The target is a DUF2188 domain-containing protein from Actinomycetes: MAWSWKLEKADGQDAGAAEETFPTRSDAESWLGENWRDLRADGVERVVLLDDGAAVYTMSLDEA

The starting antibody Fv, numbered sequentially along each chain, is: VH: QVQLQQSGAEVKKPGSSVKVSCKASGGNFSTNAFSWVRQAPGQGLEWMGGIVLIFDTINYAQKFQGRVTITADESTSTAYMELSSLRSEDTAVYYCAQARFAGYDFDYWGKGTLVTVSS VL: SYVLTQPPSASGTPGQRVAISCSGSNSNIGGYSVHWYQQLPGAAPKLLIYSNNKRPSGVPDRFSGSNSGTSASLAISRLQSEDEADYYCAAGKTLRTPLVFGGGTKVTVL

Predicted starting complex, target first:
């Protein structure tokens, strides 16, 4: 069981997954809080939270 | 791009409560973490607690547990901090501060709300 | 009851390097994400360094942060008169754990 992030660039382009996996949802969400700026610098615009590969939600890293 | 507008200064008596508001403009309110940080005159910064709606997370500093209530209203993009059982040592400037995704890297700060507690 | 300790003051002349330490009440500050805030007189705090050593956009590269595991530090190189302010370290990852501020360091430019 592993939580992870799928990364998406402009126009919905798949940027792969973040290398990190997490034992809990809250660990994954904490990692996002520390790393979203680096993801933005790499061109990531959206992230999808995965629970063993199943999408739970999608969030934009841009302003609303 | 985000601006945080806090409610005005208040003068309170010991034993009463105060509720300070922080209206956010810009950004996505539900994904932003809002913390409350106070500063007594001539003193340092003190984190009181915070809230982020999308992660369903509210947390308080142990010192304020039981006296502080932090809420947020997505429909008005407003975060609130209520401090009860006020004492003279609660006289301080109360700041709201915003970071994304439950963070503590506060990009945006309100201008502060002076709360004065006196007899 | 985790406590962060900073020196209460530091000073330098223009052009010098000033460093401000931040140490935890245990000796393992390396297990924390450390942020630094600048507070100019009469103003709200401003984020200066996040996640130990990263600068937000608009912060000059003469500000740098580090976390050695036993102590965190903010360095101000090429000190300027506008750097006269209070500086606070803060330790915490996210809202799931509490944030703690240091007591602050007043930097005076001589």
């Amino acid at each position: 069981m592993a939580w992870s992030w799928k990364l998406e660039k402009a126009d919905g382009q798949d940027a792969g997954a973040a290398e990190e996996t997490f034992p809990t949802r809250s660990d994954a969400e904490s990692w996002l809080g520390e790393n979203w700026r680096d993801l933005r610098a790499d061109g990531v615009e959206r992230v999808v939270l995965l629970d063993d590969g199943a999408a739970v939600y999608t969030m934009s890293l841009d302003e609303a | 791009q985000v601006q945080l507008q806090q409610s005005g200064a208040e003068v309170k008596k010991p034993g009463s409560s105060v509720k300070v508001s922080c209206k956010a403009s810009g950004g996505n309110f539900s994904t932003n973490a809002f913390s409350w940080v106070r500063q007594a005159p001539g003193q340092g910064l003190e984190w009181m607690g915070g809230i982020v709606l999308i992660f369903d997370t509210i947390n308080y500093a142990q010192k304020f547990q039981g006296r502080v209530t932090i809420t947020a209203d997505e429909s008005t993009s407003t975060a609130y901090m209520e401090l009860s059982s006020l004492r003279s040592e609660d006289t301080a400037v109360y700041y709201c501060a915003q970071a994304r995704f439950a963070g503590y890297d506060f990009d945006y700060w309100g201008k502060g709300t002076l709360v004065t507690v006196s007899s | 009851s985790y406590v962060l300790t900073q020196p209460p003051s530091a000073s330098g002349t223009p052009g010098q390097r000033v460093a401000i330490s931040c140490s935890g009440s245990n000796s393992n500050i390396g297990g924390y994400s450390v942020h630094w805030y600048q507070q100019l007189p009469g103003a709200a705090p401003k984020l200066l360094i996040y996640s130990n050593n990263k600068r937000p956009s608009g912060v000059p590269d003469r500000f740098s942060g580090s976390n050695s595991g036993t102590s965190a530090s903010l360095a101000i190189s090429r000190l300027q008169s506008e750097d006269e302010a209070d500086y606070y370290c803060a330790a915490g990852k996210t809202l799931r754990t509490p944030l703690v501020f240091g007591g602050g360091t007043k930097v005076t430019v001589l």

All structures and outcomes here are computed rather than measured, with each effect judged by comparing predicted interfaces.

What happens with two light-chain swaps, K to R at position 93 and R to H at position 96? K93 only grazes target E34, while R96 rests against target S26 and forms a salt bridge with E29.

Prediction: The variant ranks higher and becomes the running best. R93 forms salt bridges with target D27 and E34 and lies against S30, while H96 keeps the S26 contact and hydrogen-bonds to E29. Arginine's broad charged tip may suit this acidic helix, but neither swap can be credited alone.

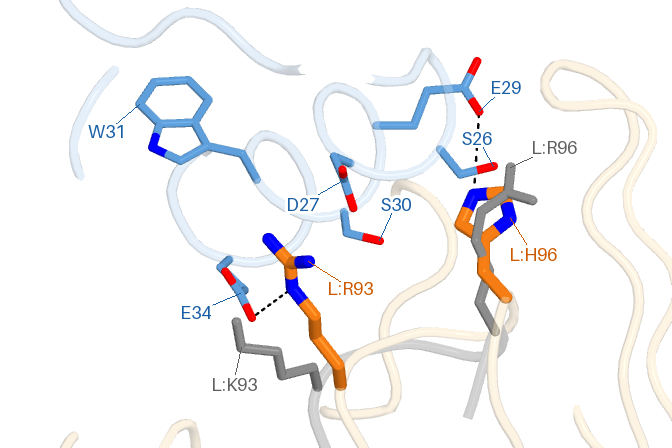
Light-chain K to R at position 93 and R to H at position 96, with old side chains gray, new ones orange, and target residues including S26, D27, E29 and E34 blue. Dashes in these pictures mark polar contacts in a single prediction; only those that persist from model to model count as bonds in the text.

How does the design fare with heavy-chain G to N at position 27, R to I at position 100 and F to Q at position 101? G27 has no lasting contact. R100 touches target W36 and E63, sits near the like-charged R40, and hydrogen-bonds to the backbone of S60, L61 and D62. F101 nestles among target L32, W36, M59 and L61.

Prediction: It ranks far lower, and the swaps are dropped. The complex cannot be modelled reliably, so new contacts are unknown. Losing arginine's hydrogen bonds while putting a polar amide into a hydrophobic patch is a plausible cause.

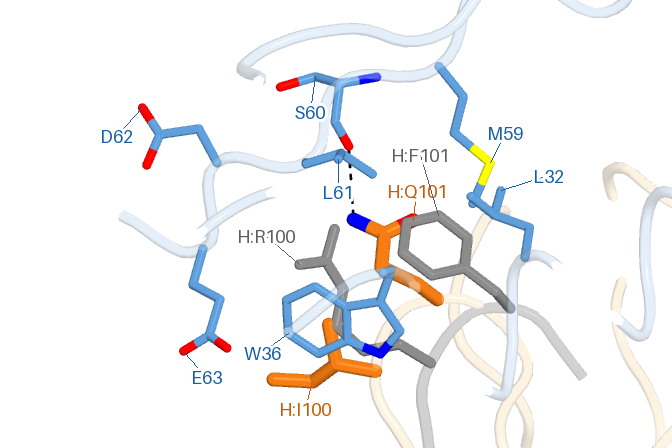
Heavy-chain R to I at position 100 and F to Q at position 101, with target L32, W36 and M59 through E63.

What about Y to F at light-chain position 50, a framework site that leans on target R37?

Prediction: The ranking is essentially unchanged, so tyrosine stays. F50 still meets target R37, and light-chain H96 adds a hydrogen bond to target S30. The tyrosine hydroxyl seems to contribute little.

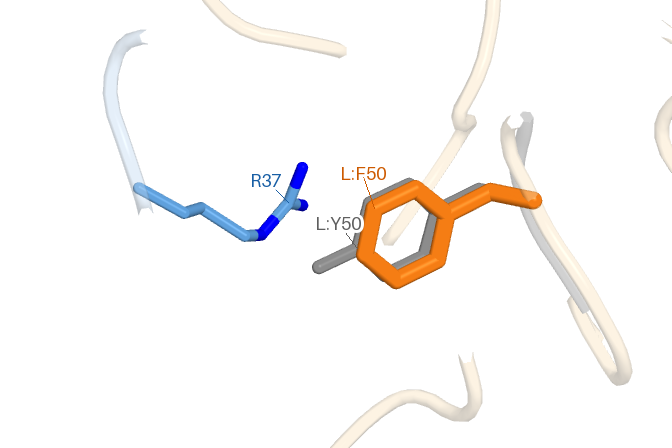
Light-chain Y to F at position 50, beside target R37.

What follows from F to I at heavy-chain position 101, where the ring contacts target L32, W36, M59 and L61?

Prediction: The swap is expected to reduce affinity and is not kept. I101 touches target L32, G33, W36 and M59 but misses L61. Among other shifts, light-chain R93 loses its salt bridge to target E34. A shorter, branched side chain probably cannot span the patch as the ring does.

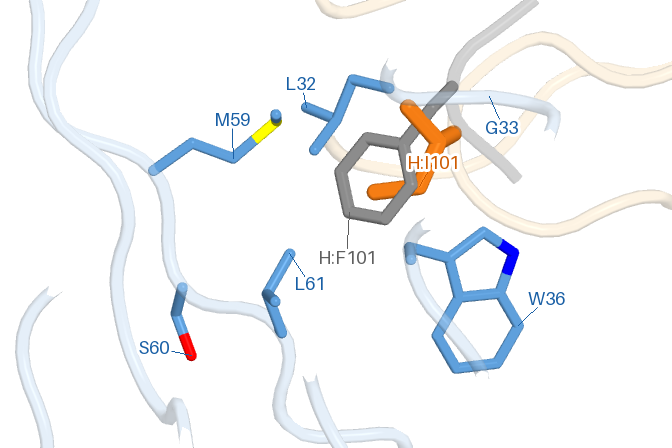
Heavy-chain F to I at position 101, with target L32, G33, W36, M59 and L61.

How does R to H at heavy-chain position 100 compare? The arginine lies against target W36 and E63 and hydrogen-bonds to the backbone from S60 to D62.

Prediction: This variant is expected to be a weaker binder, and arginine stays. H100 retains the W36 and E63 contacts but makes none of the backbone bonds, and neighbouring heavy-chain F101 loses target L32. Histidine likely lacks the reach and the array of donors needed for those carbonyls.

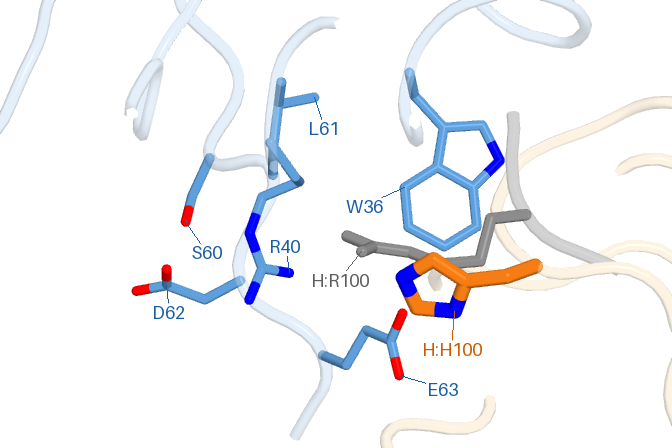
Heavy-chain R to H at position 100, with target W36, R40 and S60 through E63.

What if heavy-chain D to N at position 105 joins light-chain Y to S at position 50 and R to G at position 93? D105 forms a salt bridge with target R37, which Y50 also touches. R93 pairs with target D27 and E34 and contacts S30.

Prediction: The variant ranks about level, leaving the running best in place. N105 hydrogen-bonds to the backbone of target G33, S50 has no steady partner, and G93 merely brushes target S30. A new backbone hydrogen bond between heavy-chain N28 and target E63 may help offset the lost salt bridges, though the contacts do not fully explain the tie.

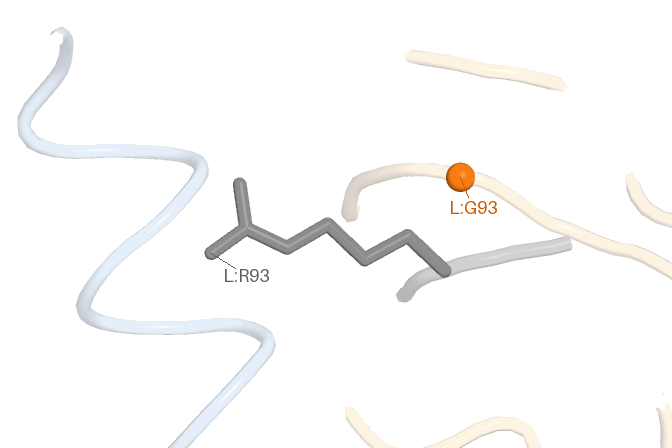
Light-chain R to G at position 93, with the old binder laid onto the new pose and no target residue near enough to draw.

What comes of D to N at heavy-chain position 107? The aspartate forms a salt bridge with target R37 but sits near the similarly negative E63.

Prediction: Expected affinity hardly moves, and the swap is left out. N107 only skims target R37. Relief from repulsion by E63 may balance the lost salt bridge.

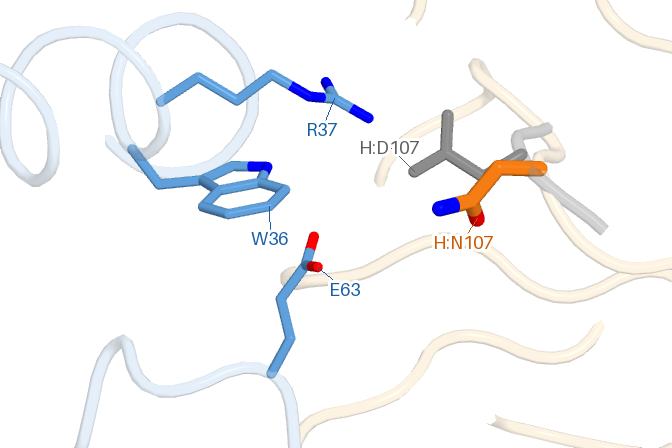
Heavy-chain D to N at position 107, with target W36, R37 and E63.

How do heavy-chain R to I at position 100 and F to M at position 101 fare alongside light-chain S to T at position 33? R100 holds the target backbone from S60 to D62, F101 covers the hydrophobic patch, and S33 hydrogen-bonds to target E34.

Prediction: Together they rank lower and are discarded. I100 touches target W36 and E63 without the backbone bonds, M101 meets W36, M59 and L61 but not L32, and T33 keeps the E34 bond. The heavy-chain losses look the likelier cause, although no swap is isolated.

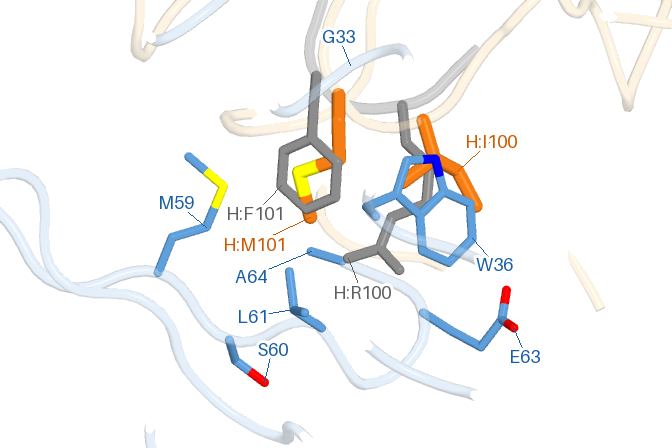
Heavy-chain R to I at position 100 and F to M at position 101, with target W36, M59, L61 and E63.

What about heavy-chain R to K at position 100 and F to M at position 101, plus light-chain R to H at position 93? The old residues engage, respectively, the target backbone around L61, the patch around W36, and the acids D27 and E34.

Prediction: A much weaker binder is expected, so the running best stands. No trustworthy placement on the target emerges, leaving no contacts to explain the drop. Keeping a positive charge at position 100 is not enough in this combination.

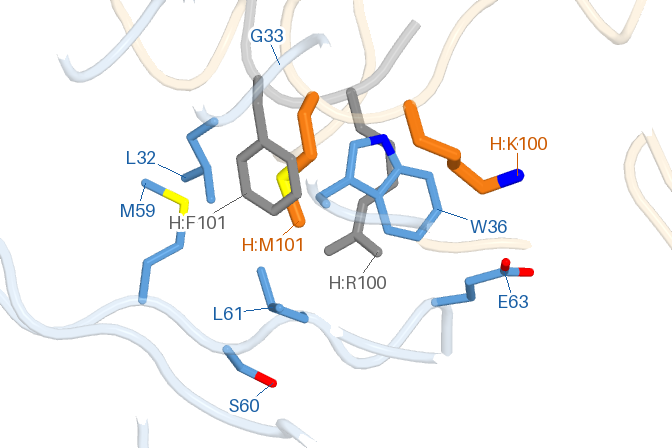
Heavy-chain R to K at position 100 and F to M at position 101, with target L32, W36, M59 and L61.

Where does a variant land with heavy-chain G to H at position 27, and light-chain R to N at position 93 and H to Y at position 96? G27 lacks a steady partner, R93 pairs with target D27 and E34, and H96 touches target S26 and hydrogen-bonds to E29.

Prediction: It ranks lower and is set aside. H27 grazes target A64, N93 touches E34 without salt bridges, and Y96 lies along S26, E29 and S30, still bonded to E29. Heavy-chain R100 also loses its bond to target L61. These polar losses may contribute, but an earlier variant gives up R93 at no net cost, so the cause is uncertain.

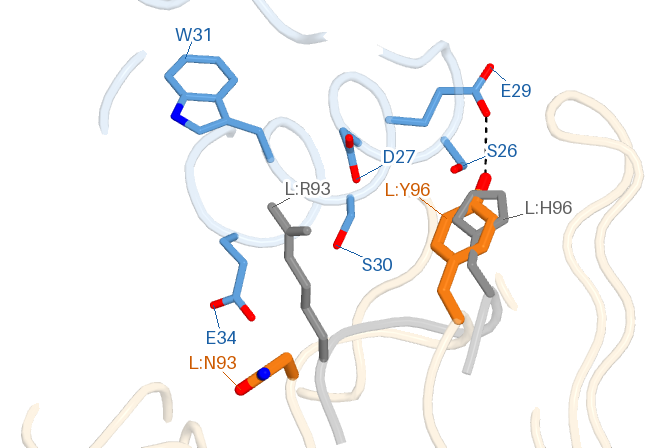
Light-chain R to N at position 93 and H to Y at position 96, with target S26, D27, E29, S30 and E34.

What results from heavy-chain N to I at position 28 and D to Y at position 107, with light-chain L to Y at position 95? Neither N28 nor L95 contacts the target consistently, while D107 pairs with target R37 near E63.

Prediction: The swaps are expected to enhance affinity, and all three enter the running best. I28 settles against target E63 and A64, and Y107 against R37. Y95 touches target S26 and hydrogen-bonds to E29 and, through its backbone, S30. Light-chain S51 and K54 gain hydrogen bonds to target E34, while light-chain Y50 and R93 lose some packing. Wider coverage of the target may explain the gain, with no single swap separable.

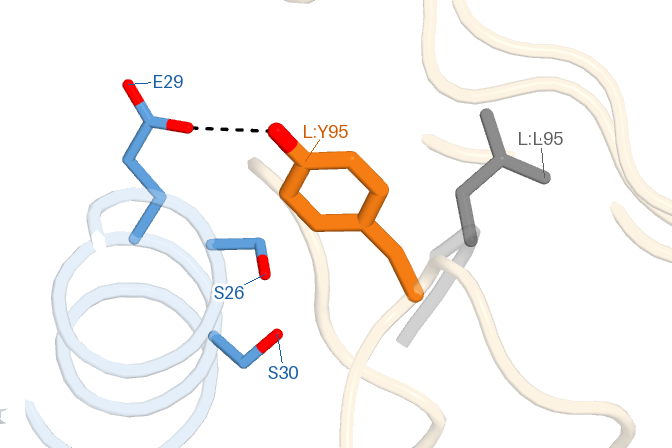
Light-chain L to Y at position 95, with target S26, E29 and S30.

What does S to R at light-chain position 51 do? The serine sits against target E34 and hydrogen-bonds to it.

Prediction: The variant ranks far lower, and serine stays. R51 hydrogen-bonds to target N35 and the E34 backbone and forms a salt bridge with D38. However, light-chain K54 loses its own bonds to target E34 and N35, and heavy-chain I28 loses target E63. The bulky arginine may be displacing a well-placed neighbour, though this hardly accounts for so large a drop.

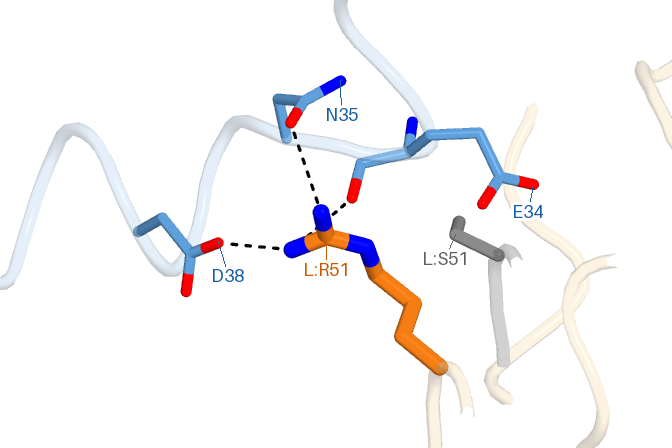
Light-chain S to R at position 51, with target E34, N35 and D38.

How about Y to Q at light-chain position 50, where the ring now only brushes target E34 and R37?

Prediction: A stronger binder is expected, and this becomes the running best. Q50 hydrogen-bonds to the backbone of target E34. Heavy-chain F101 gains contact with target G33, while light-chain S51 loses its packing against target E34. A flexible amide probably serves better here than an underused ring.

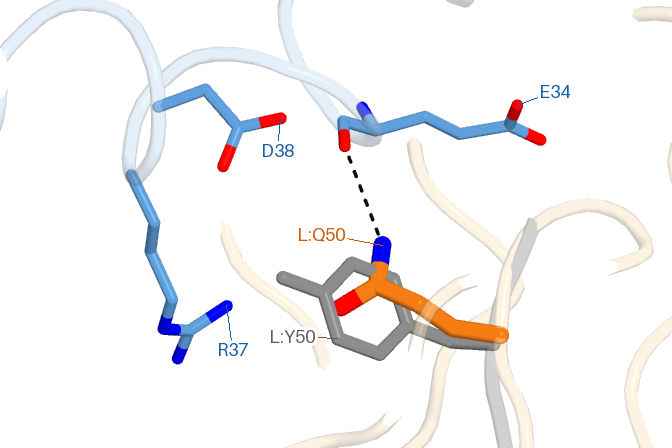
Light-chain Y to Q at position 50, with target E34, R37 and D38.

What happens with H to R at light-chain position 96, restoring the starting residue? The histidine currently rests against target S26.

Prediction: The variant ranks higher and is carried forward. R96 also touches just S26, so the contacts do not explain the gain, although a positive charge may suit the acidic helix. This hints that R93 drove the first improvement, but the surroundings have since changed.

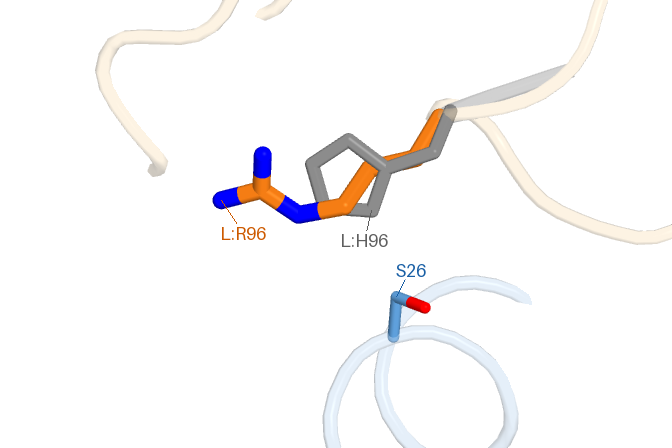
Light-chain H to R at position 96, beside target S26.

What is the effect of heavy-chain I to W at position 54 with light-chain Q to N at position 50? I54 touches target M59, and Q50 hydrogen-bonds to the backbone of target E34.

Prediction: The pair is expected to reduce affinity sharply and is not kept. W54 still meets M59, N50 scarcely reaches E34, and heavy-chain F101 loses target G33. The shorter amide, the bulkier ring or both could be responsible.

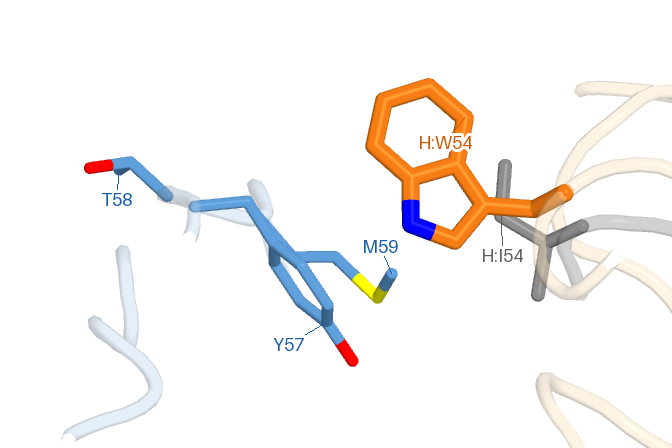
Heavy-chain I to W at position 54, with target Y57, T58 and M59.

The best design overall ranks far higher than the start and has a confidently predicted interface. It carries heavy-chain I28 and Y107 and light-chain Q50, R93 and Y95, with light-chain R96 restored: VH: QVQLQQSGAEVKKPGSSVKVSCKASGGIFSTNAFSWVRQAPGQGLEWMGGIVLIFDTINYAQKFQGRVTITADESTSTAYMELSSLRSEDTAVYYCAQARFAGYDFYYWGKGTLVTVSS VL: SYVLTQPPSASGTPGQRVAISCSGSNSNIGGYSVHWYQQLPGAAPKLLIQSNNKRPSGVPDRFSGSNSGTSASLAISRLQSEDEADYYCAAGRTYRTPLVFGGGTKVTVL

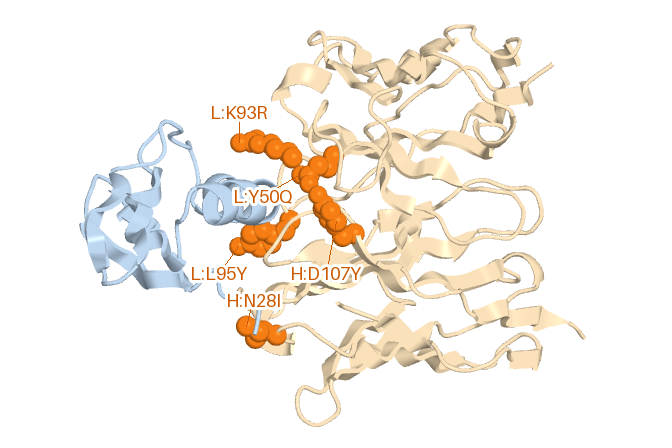
The whole final complex, with the target pale blue, the binder pale orange and side chains that differ from the start as orange spheres.

What does this target want from a binder?

The predictions favor a heavy-chain core of arginine at position 100, bonding to the target backbone at L61 and D62, and phenylalanine at position 101, spanning target L32, W36, M59 and L61. Around it, hydrophobic heavy-chain I54 and F55 cover target M59, heavy-chain D105 and Y107 meet target R37 with a charge and a ring, and heavy-chain I28 reaches the target's tail.

On the light-chain side, they favor polar and positive groups facing the acidic helix: glutamine at 50 and a small serine at 51 for target E34, lysine at 54 for target D38, and arginines at 93 and 96 around tyrosine at 95 for target S26 through S30.

They argue against shortening heavy-chain R100, removing the ring of heavy-chain F101, placing arginine at light-chain 51, or combining tryptophan at heavy-chain 54 with asparagine at light-chain 50.